The target is the curli assembly protein CsgC from Pusillimonas, or possibly one domain of it: MNIDADIQVWLETAQRTQPQIIVPYVKSSTETTLKYVVEAHRSAAQGNSRLRQGGTIHLTADQATALGTLALTRSAQDTCEVTLTLRSADNTERKFQLPCPGFTPET

The starting design is a 92-residue minibinder: GEIVKTFEFEGKKGVTVYVYFYDDGSVAIMLEAPDGDYSMVILARDDDDFELEEIVIENDDGEDSLQLPEELYKKLSEEELLKLVEKKVKKL

Predicted structure:
């Protein structure tokens, strides 16, 4: 399977207050089955954390599909990045690096 | 759907795994770090569109992961699923 088909990825914020809840989405122009890895890496003064999940997903053409749910406790000084890796059955791989969406500081 | 059952398993280093059963037959599996960050996936029990292979939380205390074999979403009863999760969590 060739993944040079149109693939769109994005992040949606389900909750902007702490913990921030982020949902990664993917949509393909064609029906396809992909292996995926979603990683969120947060660096903070008190330490680093990485959330990672992976699996196999079957995409219906033109249908947005959620890839799980990530919840992060963030401060203004933290760095935060989401990486999505998609791999087709022929081992063709695409990586998408997305900044974490904005969050509402602690109130 | 609505959650109809909740189960909780505590691993080493303060990582917690939750299993939620929904009234539409879906199952959510969540891995939560001690600091409150979490990753969660929802599996349709009678649908093969989504396979969860691994959830990982890594921090300065080390990496903790829950690996769920493919059969998890296809043929396990609720009791069998919970026993598998409990067994895997003891290795965290």
């Amino acid at each position: 399977m060739n993944i040079d088909a149109d693939i769109q990825v994005w992040l949606e914020t389900a909750q902007r207050t702490q913990p921030q809840i982020i949902v990664p989405y993917v949509k393909s122009s064609t029906e396809t089955t992909l292996k995926y890895v979603v990683e969120a890496h947060r660096s903070a003064a008190q330490g680093n954390s990485r959330l990672r999940q992976g699996g196999t997903i079957h995409l219906t053409a033109d249908q947005a599909t959620a890839l799980g749910t990530l919840a992060l406790t963030r401060s203004a000084q933290d760095t935060c990045e989401v990486t999505l890796t998609l791999r087709s059955a022929d081992n063709t791989e695409r990586k998408f690096q997305l900044p974490c969406p904005g969050f509402t500081p602690e109130t | 759907g609505e959650i109809v059952k909740t189960f909780e398993f505590e691993g080493k280093k303060g990582v917690t795994v939750y299993v939620y059963f929904y009234d539409d037959g879906s199952v959510a599996i969540m891995l939560e770090a001690p600091d409150g960050d979490y990753s969660m996936v929802i599996l349709a029990r009678d649908d093969d569109d989504f396979e969860l292979e691994e959830i990982v939380i890594e921090n300065d205390d080390g990496e903790d992961s829950l690996q769920l074999p493919e059969e998890l979403y296809k043929k396990l009863s609720e009791e069998e699923l919970l026993k598998l999760v409990e067994k895997k969590v003891k290795k965290l």

The site consists mainly of two stretches of the target, Gln46 to His58 and Gln63 to Thr73, together with Tyr36. Much of it is strand, whose backbone can hydrogen-bond to a neighboring strand. All structures and outcomes here are computed predictions, and none has been checked in the laboratory. Each variant modifies the working design, the best binder so far.

## Variant 1

The starting design has no reliably modelled position on the target, so its contacts are unknown. What do the binder changes V41I, E51K, N59D and E63D do?

Result: They are predicted to diminish binding and are dropped. The placement stays uncertain, leaving no contacts to explain why.

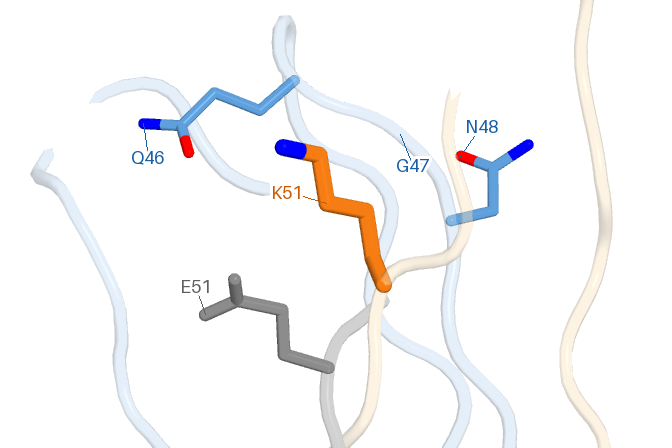
E51K near target Gln46, Gly47 and Asn48, with the old binder overlaid on the new pose (old side chain gray, new orange, target residues blue). Only one of the repeated predictions is pictured each time, with dashes for its possible hydrogen bonds; the text counts only contacts that most of the models share.

## Variant 2

Again with no known contacts to go on, how does the starting design respond to D49E, E53Y, I55Y and I57L?

Result: This variant is predicted to bind worse and is set aside. It cannot be placed reliably either, so the cause is unclear.

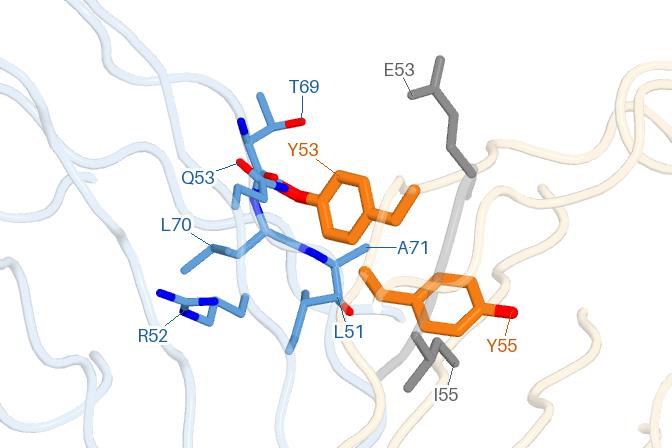
E53Y and I55Y near target Leu51, Gln53 and Leu70, with the old binder overlaid on the new pose.

## Variant 3

Binder Val56 lies in strand 5, with no established partner. What follows from V56T, which swaps a methyl group for a hydroxyl?

Result: The change is predicted to boost binding and enters the working design. The binder now has a credible pose, with its Thr56 backbone hydrogen-bonded to that of target Arg52. Valine could make the same bond, so this contact alone does not explain the gain.

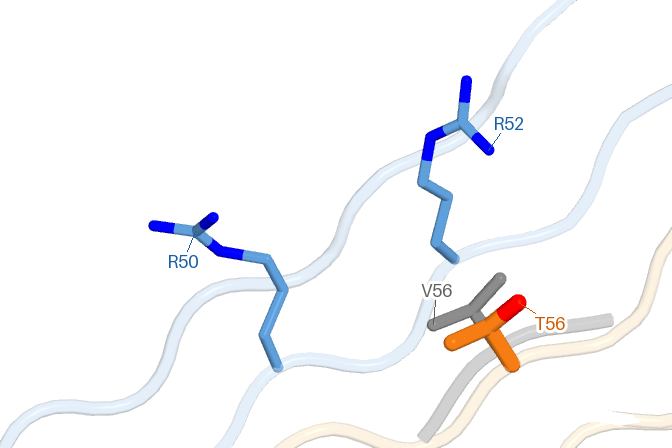
V56T beside target Arg50 and Arg52.

## Variant 4

In binder strand 4, Asp37 forms a salt bridge with target Arg42, touches Leu72 and hydrogen-bonds to Thr73, while binder Met40 pairs backbones with target Thr69. In strand 5, Phe50 rests against target Ile57, and binder Glu53 contacts target Lys35, Gly54 and Gly55. What happens with D37G, M40V, F50M and E53L?

Result: Predicted binding diminishes sharply, and the changes are discarded. The pose becomes uncertain, perhaps partly because the salt bridges to target Arg42 and Lys35 can no longer form.

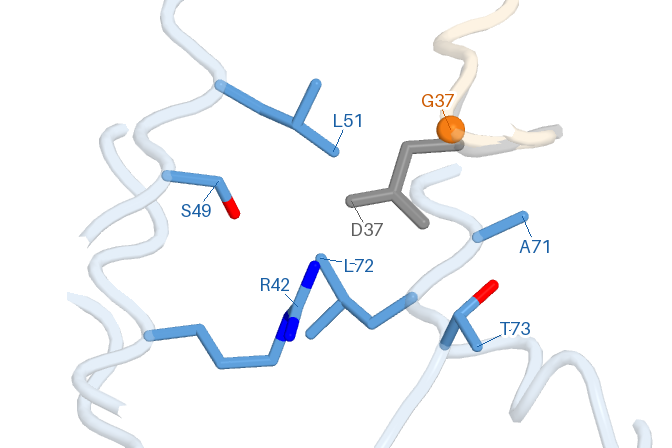
D37G overlaid on the earlier pose, near target Arg42, Leu72 and Thr73.

## Variant 5

Binder Asp49, in a loop, makes a backbone hydrogen bond with target His58. What does reversing its charge with D49R do?

Result: The variant is predicted to bind far worse and is not kept. It has no dependable pose, which the old contact does not explain, since arginine offers the same backbone groups.

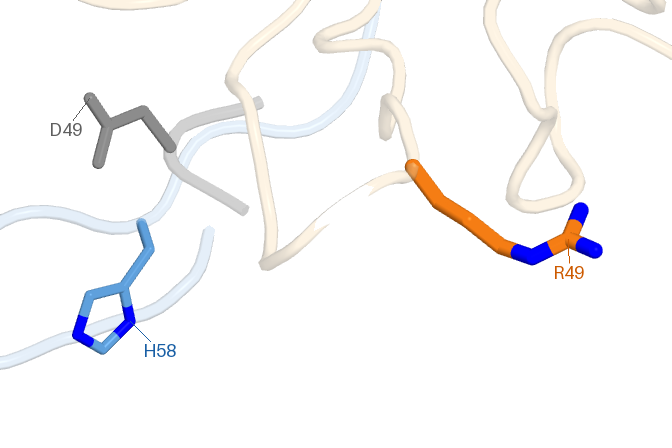
D49R overlaid on the earlier pose, beside target His58.

## Variant 6

Binder Tyr38 pairs backbones with target Ala71 and packs against it, while the binder's loop residue Asp60 only grazes target Gln46, Gly47 and Asn48. How do Y38V and D60E fare?

Result: Together they are predicted to diminish binding greatly, and both are dropped. No clear placement remains, and the effects of the two changes cannot be separated.

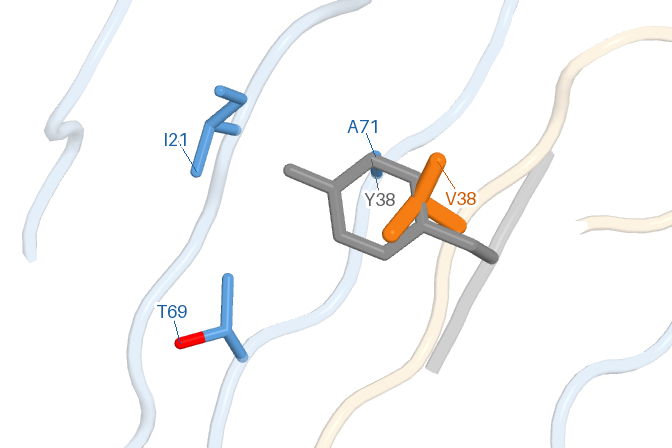
Y38V overlaid on the earlier pose, near target Ile21, Thr69 and Ala71.

## Variant 7

Binder Tyr38 lies against target Ala71, and binder Val41 against target Gln53. Binder Glu54 forms a salt bridge with target Arg52 and a backbone bond with Gly54. What comes of Y38F, V41P and E54Q?

Result: Far worse binding is predicted, with no trustworthy pose, so the working design stands. Proline is a plausible culprit, because it lacks the backbone NH used in sheet pairing and may distort strand 4.

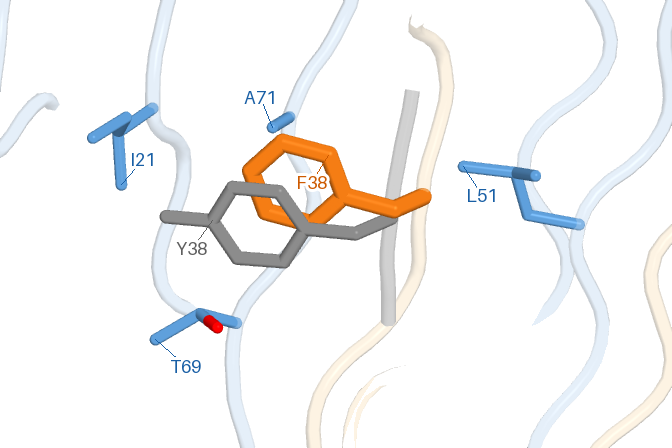
Y38F with target Ile21, Leu51, Thr69 and Ala71.

## Variant 8

Binder Glu51 pairs its backbone with target Thr56. What is the effect of removing its charge with E51Q?

Result: Predicted binding is essentially unchanged, and Glu51 stays. The backbone bond survives. Binder Asp49 gains packing against target His58 and binder Glu53 a hydrogen bond to target Thr56, while binder Glu58 loses its salt bridge to target Arg50. These shifts may cancel, and the charge at position 51 appears dispensable.

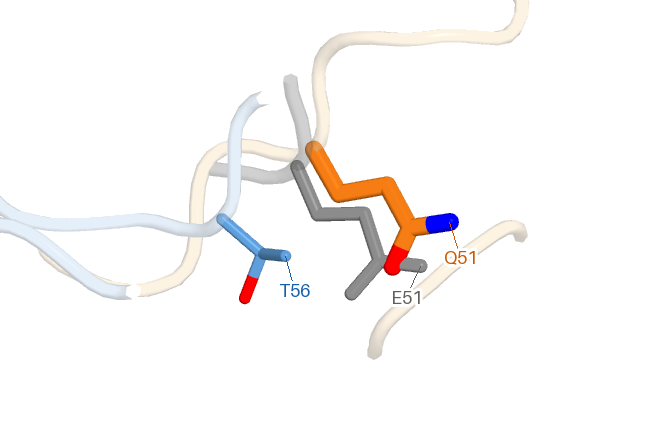
E51Q beside target Thr56.

## Variant 9

The ring of binder Phe50 lies against target Ile57. How does a small amide do there, in F50N?

Result: F50N is predicted to diminish binding and is rejected. The binder's position becomes doubtful, possibly because polar asparagine is a poor partner for isoleucine.

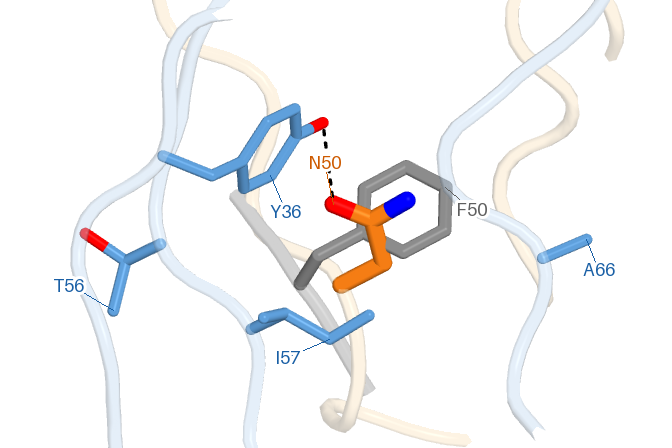
F50N among target Tyr36, Thr56, Ile57 and Ala66.

## Variant 10

With binder Phe50 still against target Ile57, what about the charged replacement F50E?

Result: This variant is predicted to bind much worse, so Phe50 remains. Again no reliable pose emerges. Burying a charge generally costs more than burying an amide, which would fit a position that prefers nonpolar side chains.

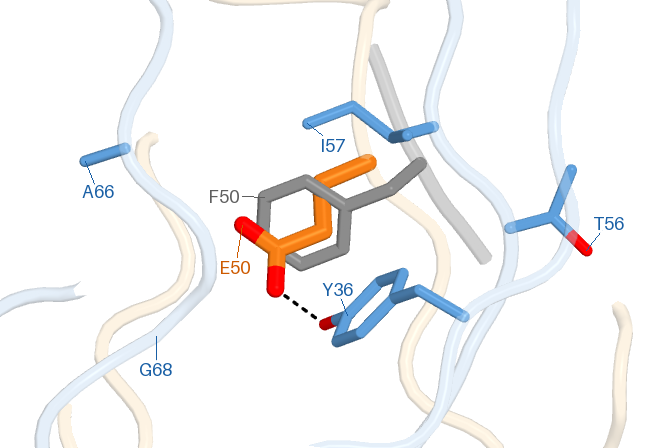
F50E among target Tyr36, Ile57, Ala66 and Gly68.

## Variant 11

Binder Val41 touches target Gln53, binder Glu54 engages target Arg52 and Gly54, and binder Asn59 brushes target Asn48 and Ser49. What do V41L, E54I and N59T bring?

Result: The set is predicted to diminish binding and is left behind. The pose is unresolved. Losing the salt bridge to target Arg52 may contribute, though any of the three changes could be responsible.

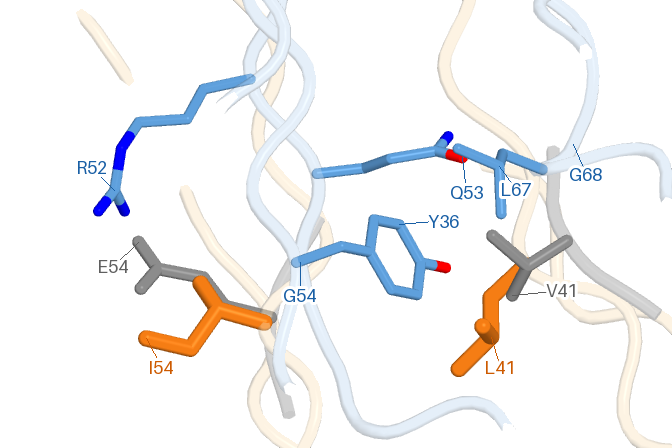
E54I and V41L overlaid on the earlier pose, near target Arg52, Gln53 and Gly54.

## Variant 12

Binder Asp35 makes only glancing contact with target Arg42 and Thr73, as binder Leu52 does with target Gly54. Binder Asp49 pairs backbones with target His58. How do D35N, D49R and L52Y perform together?

Result: They are predicted to boost binding, and all three join the working design. The Asn35 backbone bonds to target Thr73. Binder Arg49 keeps the backbone bond, packs against target His58 and hydrogen-bonds to Thr65, while binder Tyr52 skims target Tyr36, Gly54 and Gly55. Binder Met40 and Phe50 also gain contacts with target Gln53 and Thr65, respectively. Since D49R alone is strongly unfavorable, its effect seems to depend on the accompanying changes.

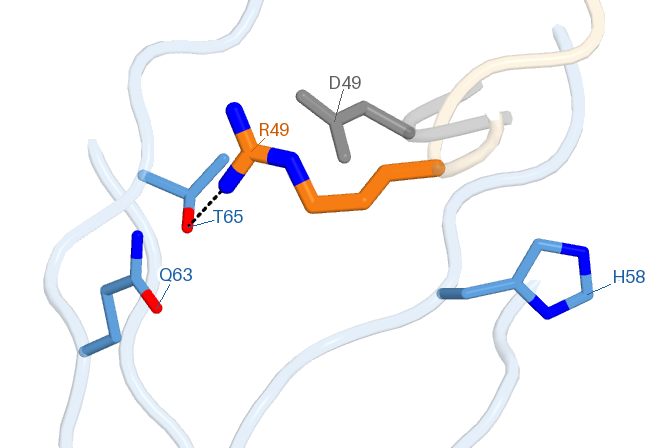
D49R with target His58, Gln63 and Thr65.

## Variant 13

Binder Asp37 now has a salt bridge with target Arg42, hydrogen bonds to Ser49 and Thr73, and packing against Leu72. What does its neutral counterpart do, in D37N?

Result: Binding is predicted to diminish steeply, and Asp37 is retained. The variant cannot be placed with confidence. Asparagine is nearly the same size, so this polar network probably depends on the carboxylate's charge or its two acceptor oxygens.

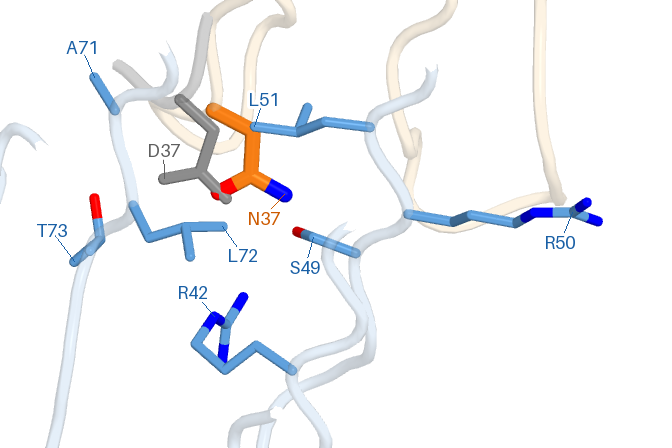
D37N overlaid on the earlier pose, near target Arg42, Ser49 and Thr73.

## Variant 14

Binder Tyr38, Met40 and Glu54 pair backbones with target Ala71, Thr69 and Gly54, respectively. The first two also pack against their partners, and the Met40 backbone bonds to target Gln53. What follows from Y38A, M40E and E54G?

Result: The variant is predicted to bind worse and is dropped. All three pairings persist, but the packing and the Gln53 bond disappear. Those losses may matter, and flexible glycine may also loosen strand 5.

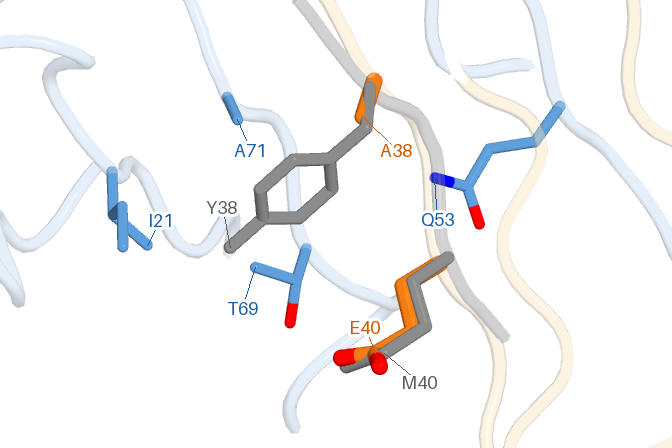
Y38A and M40E with target Ile21, Gln53, Thr69 and Ala71.

## Variant 15

Binder Asp37 holds its network around target Arg42, Ser49 and Thr73. Binder Glu53 and Glu54 both pair with target Gly54, and Glu53 also forms a salt bridge with target Lys35. How do D37I, E53K and E54W fare?

Result: Worse binding is predicted, so none is kept. Ile37 merely packs against target Arg42, and binder Lys53 makes only faint contacts. Binder Trp54 spreads over target Val37 and Arg52 to Gly54. Elsewhere in the binder, Tyr52 and Ile55 gain contacts while Asn35 and Phe50 lose some. The added packing apparently cannot replace the lost polar bonds.

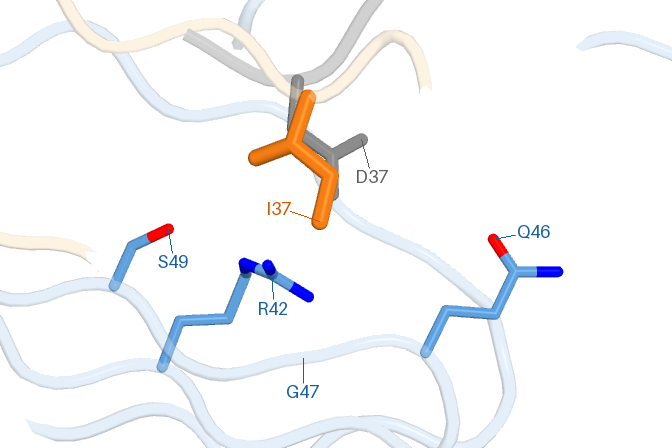
D37I near target Arg42, Gln46 and Ser49, with the old binder overlaid on the new pose.

## Variant 16

Binder Tyr38 still pairs with and leans on target Ala71, and binder Ile57 touches target Leu51. What happens when both shrink, in Y38A and I57V?

Result: The pair is predicted to boost binding and is carried forward. Ala38 keeps only the backbone bond, and Val57 still reaches target Leu51. The contacts do not explain the gain, but the ring seems unnecessary, suggesting that variant 14 suffers from its other changes.

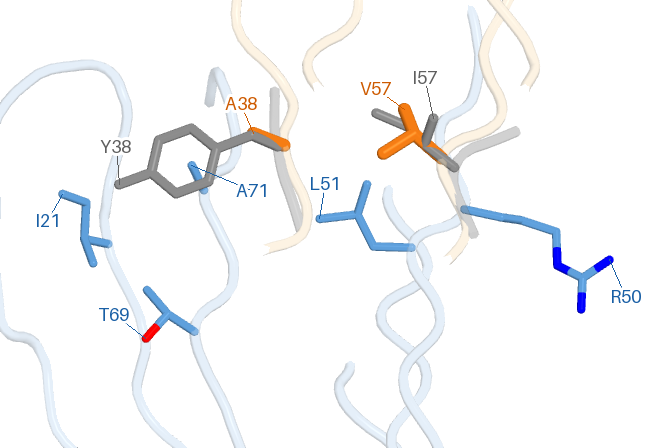
Y38A and I57V with target Ile21, Leu51 and Ala71.

## Variant 17

Binder Asp37 hydrogen-bonds to target Ser49 and Thr73 and touches Leu72. Binder Met40 contacts target Gln53 and Thr69, and binder Tyr52 now rests on target Tyr36. What do D37E, M40I and Y52W do?

Result: They are predicted to diminish binding severely and are discarded. No convincing pose remains. Glutamate may be too long for the bonds aspartate makes, although branched isoleucine or bulky tryptophan could also interfere.

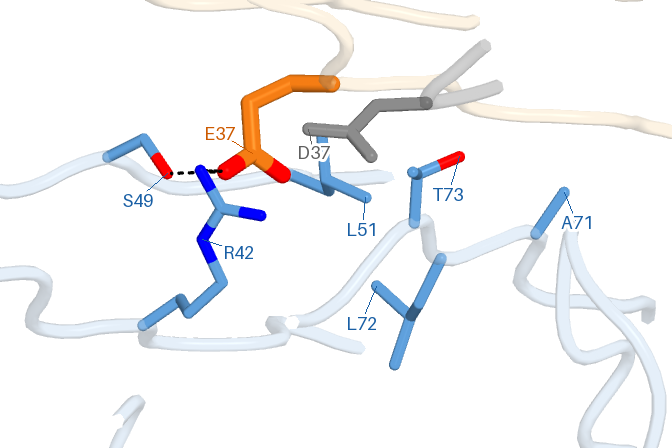
D37E among target Arg42, Ser49, Leu72 and Thr73.

## Variant 18

Binder Ser39 hydrogen-bonds to target Gln53, and binder Phe50 lies against target Ile57 and Thr65 to Leu67. Binder Glu51 pairs with target Thr56, while binder Glu53 contacts target Lys35, Gly54 and Gly55. What comes of S39V, F50V, E51I and E53D?

Result: The variant is predicted to bind far better and becomes the working design. Val39 packs against target Leu51, and binder Val50 against target Leu67. Binder Ile51 and Asp53 keep their backbone bonds, though the salt bridge to target Lys35 goes. Binder Asp37 loses its packing against target Leu72 and a bond to Thr73, and binder Met40 its bond to target Gln53. New nonpolar packing and the strand preference of valine and isoleucine may outweigh these losses, but no single change can be credited.

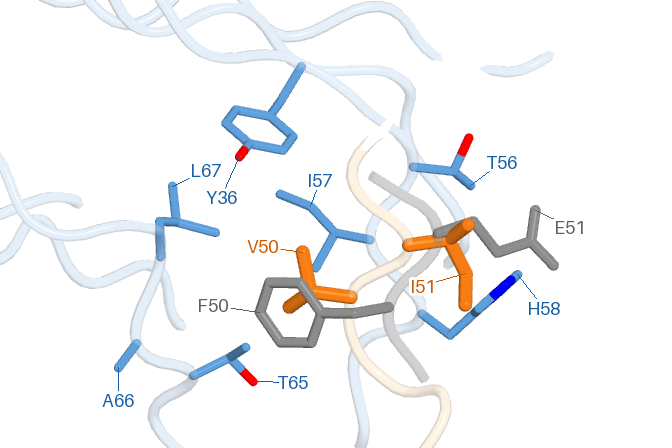
F50V and E51I with target Thr56, Ile57 and Leu67.

## What this target wants

The best design overall is variant 18, carrying D35N, Y38A, S39V, D49R, F50V, E51I, L52Y, E53D, V56T and I57V: GEIVKTFEFEGKKGVTVYVYFYDDGSVAIMLEAPNGDAVMVILARDDDRVIYDEITVENDDGEDSLQLPEELYKKLSEEELLKLVEKKVKKL

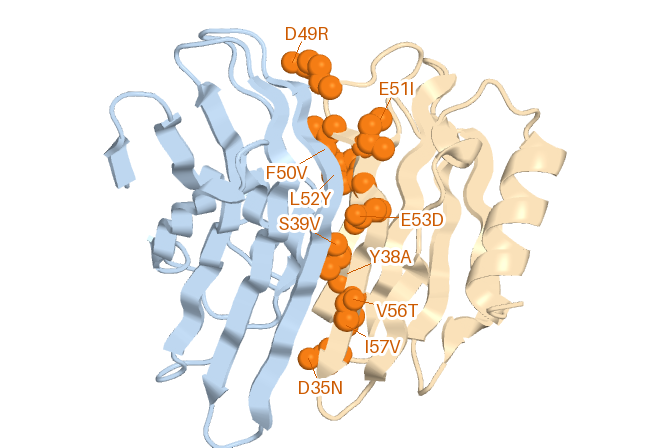
The final complex, with the target pale blue, the binder pale orange and side chains that differ from the start as orange spheres.

The predictions favor a binder that pairs backbones with both stretches of the site. Binder Ala38 and Met40 pair with target Ala71 and Thr69. Binder Arg49, Ile51, Thr56 and Glu58 pair with target His58, Thr56, Arg52 and Arg50, respectively, and binder Asp53 and Glu54 with target Gly54. Threonine is favored over valine at binder position 56, the only gain traced to a single change.

Between these bonds, the models favor mostly nonpolar packing: binder Val39 and Val57 on target Leu51, binder Val50 on target Leu67, binder Ile55 on target Gln53, and binder Tyr52 on target Tyr36 and Gly68. Polar groups suit the edge, where binder Asp37 bonds to target Ser49 and the Thr73 backbone, and binder Glu58 forms a salt bridge with target Arg50.

On the binder, the predictions argue against replacing Asp37, putting a polar or charged residue at position 50, or introducing Arg49 on its own. Proline and glycine in the pairing strands also look unfavorable, though they appear only alongside other changes.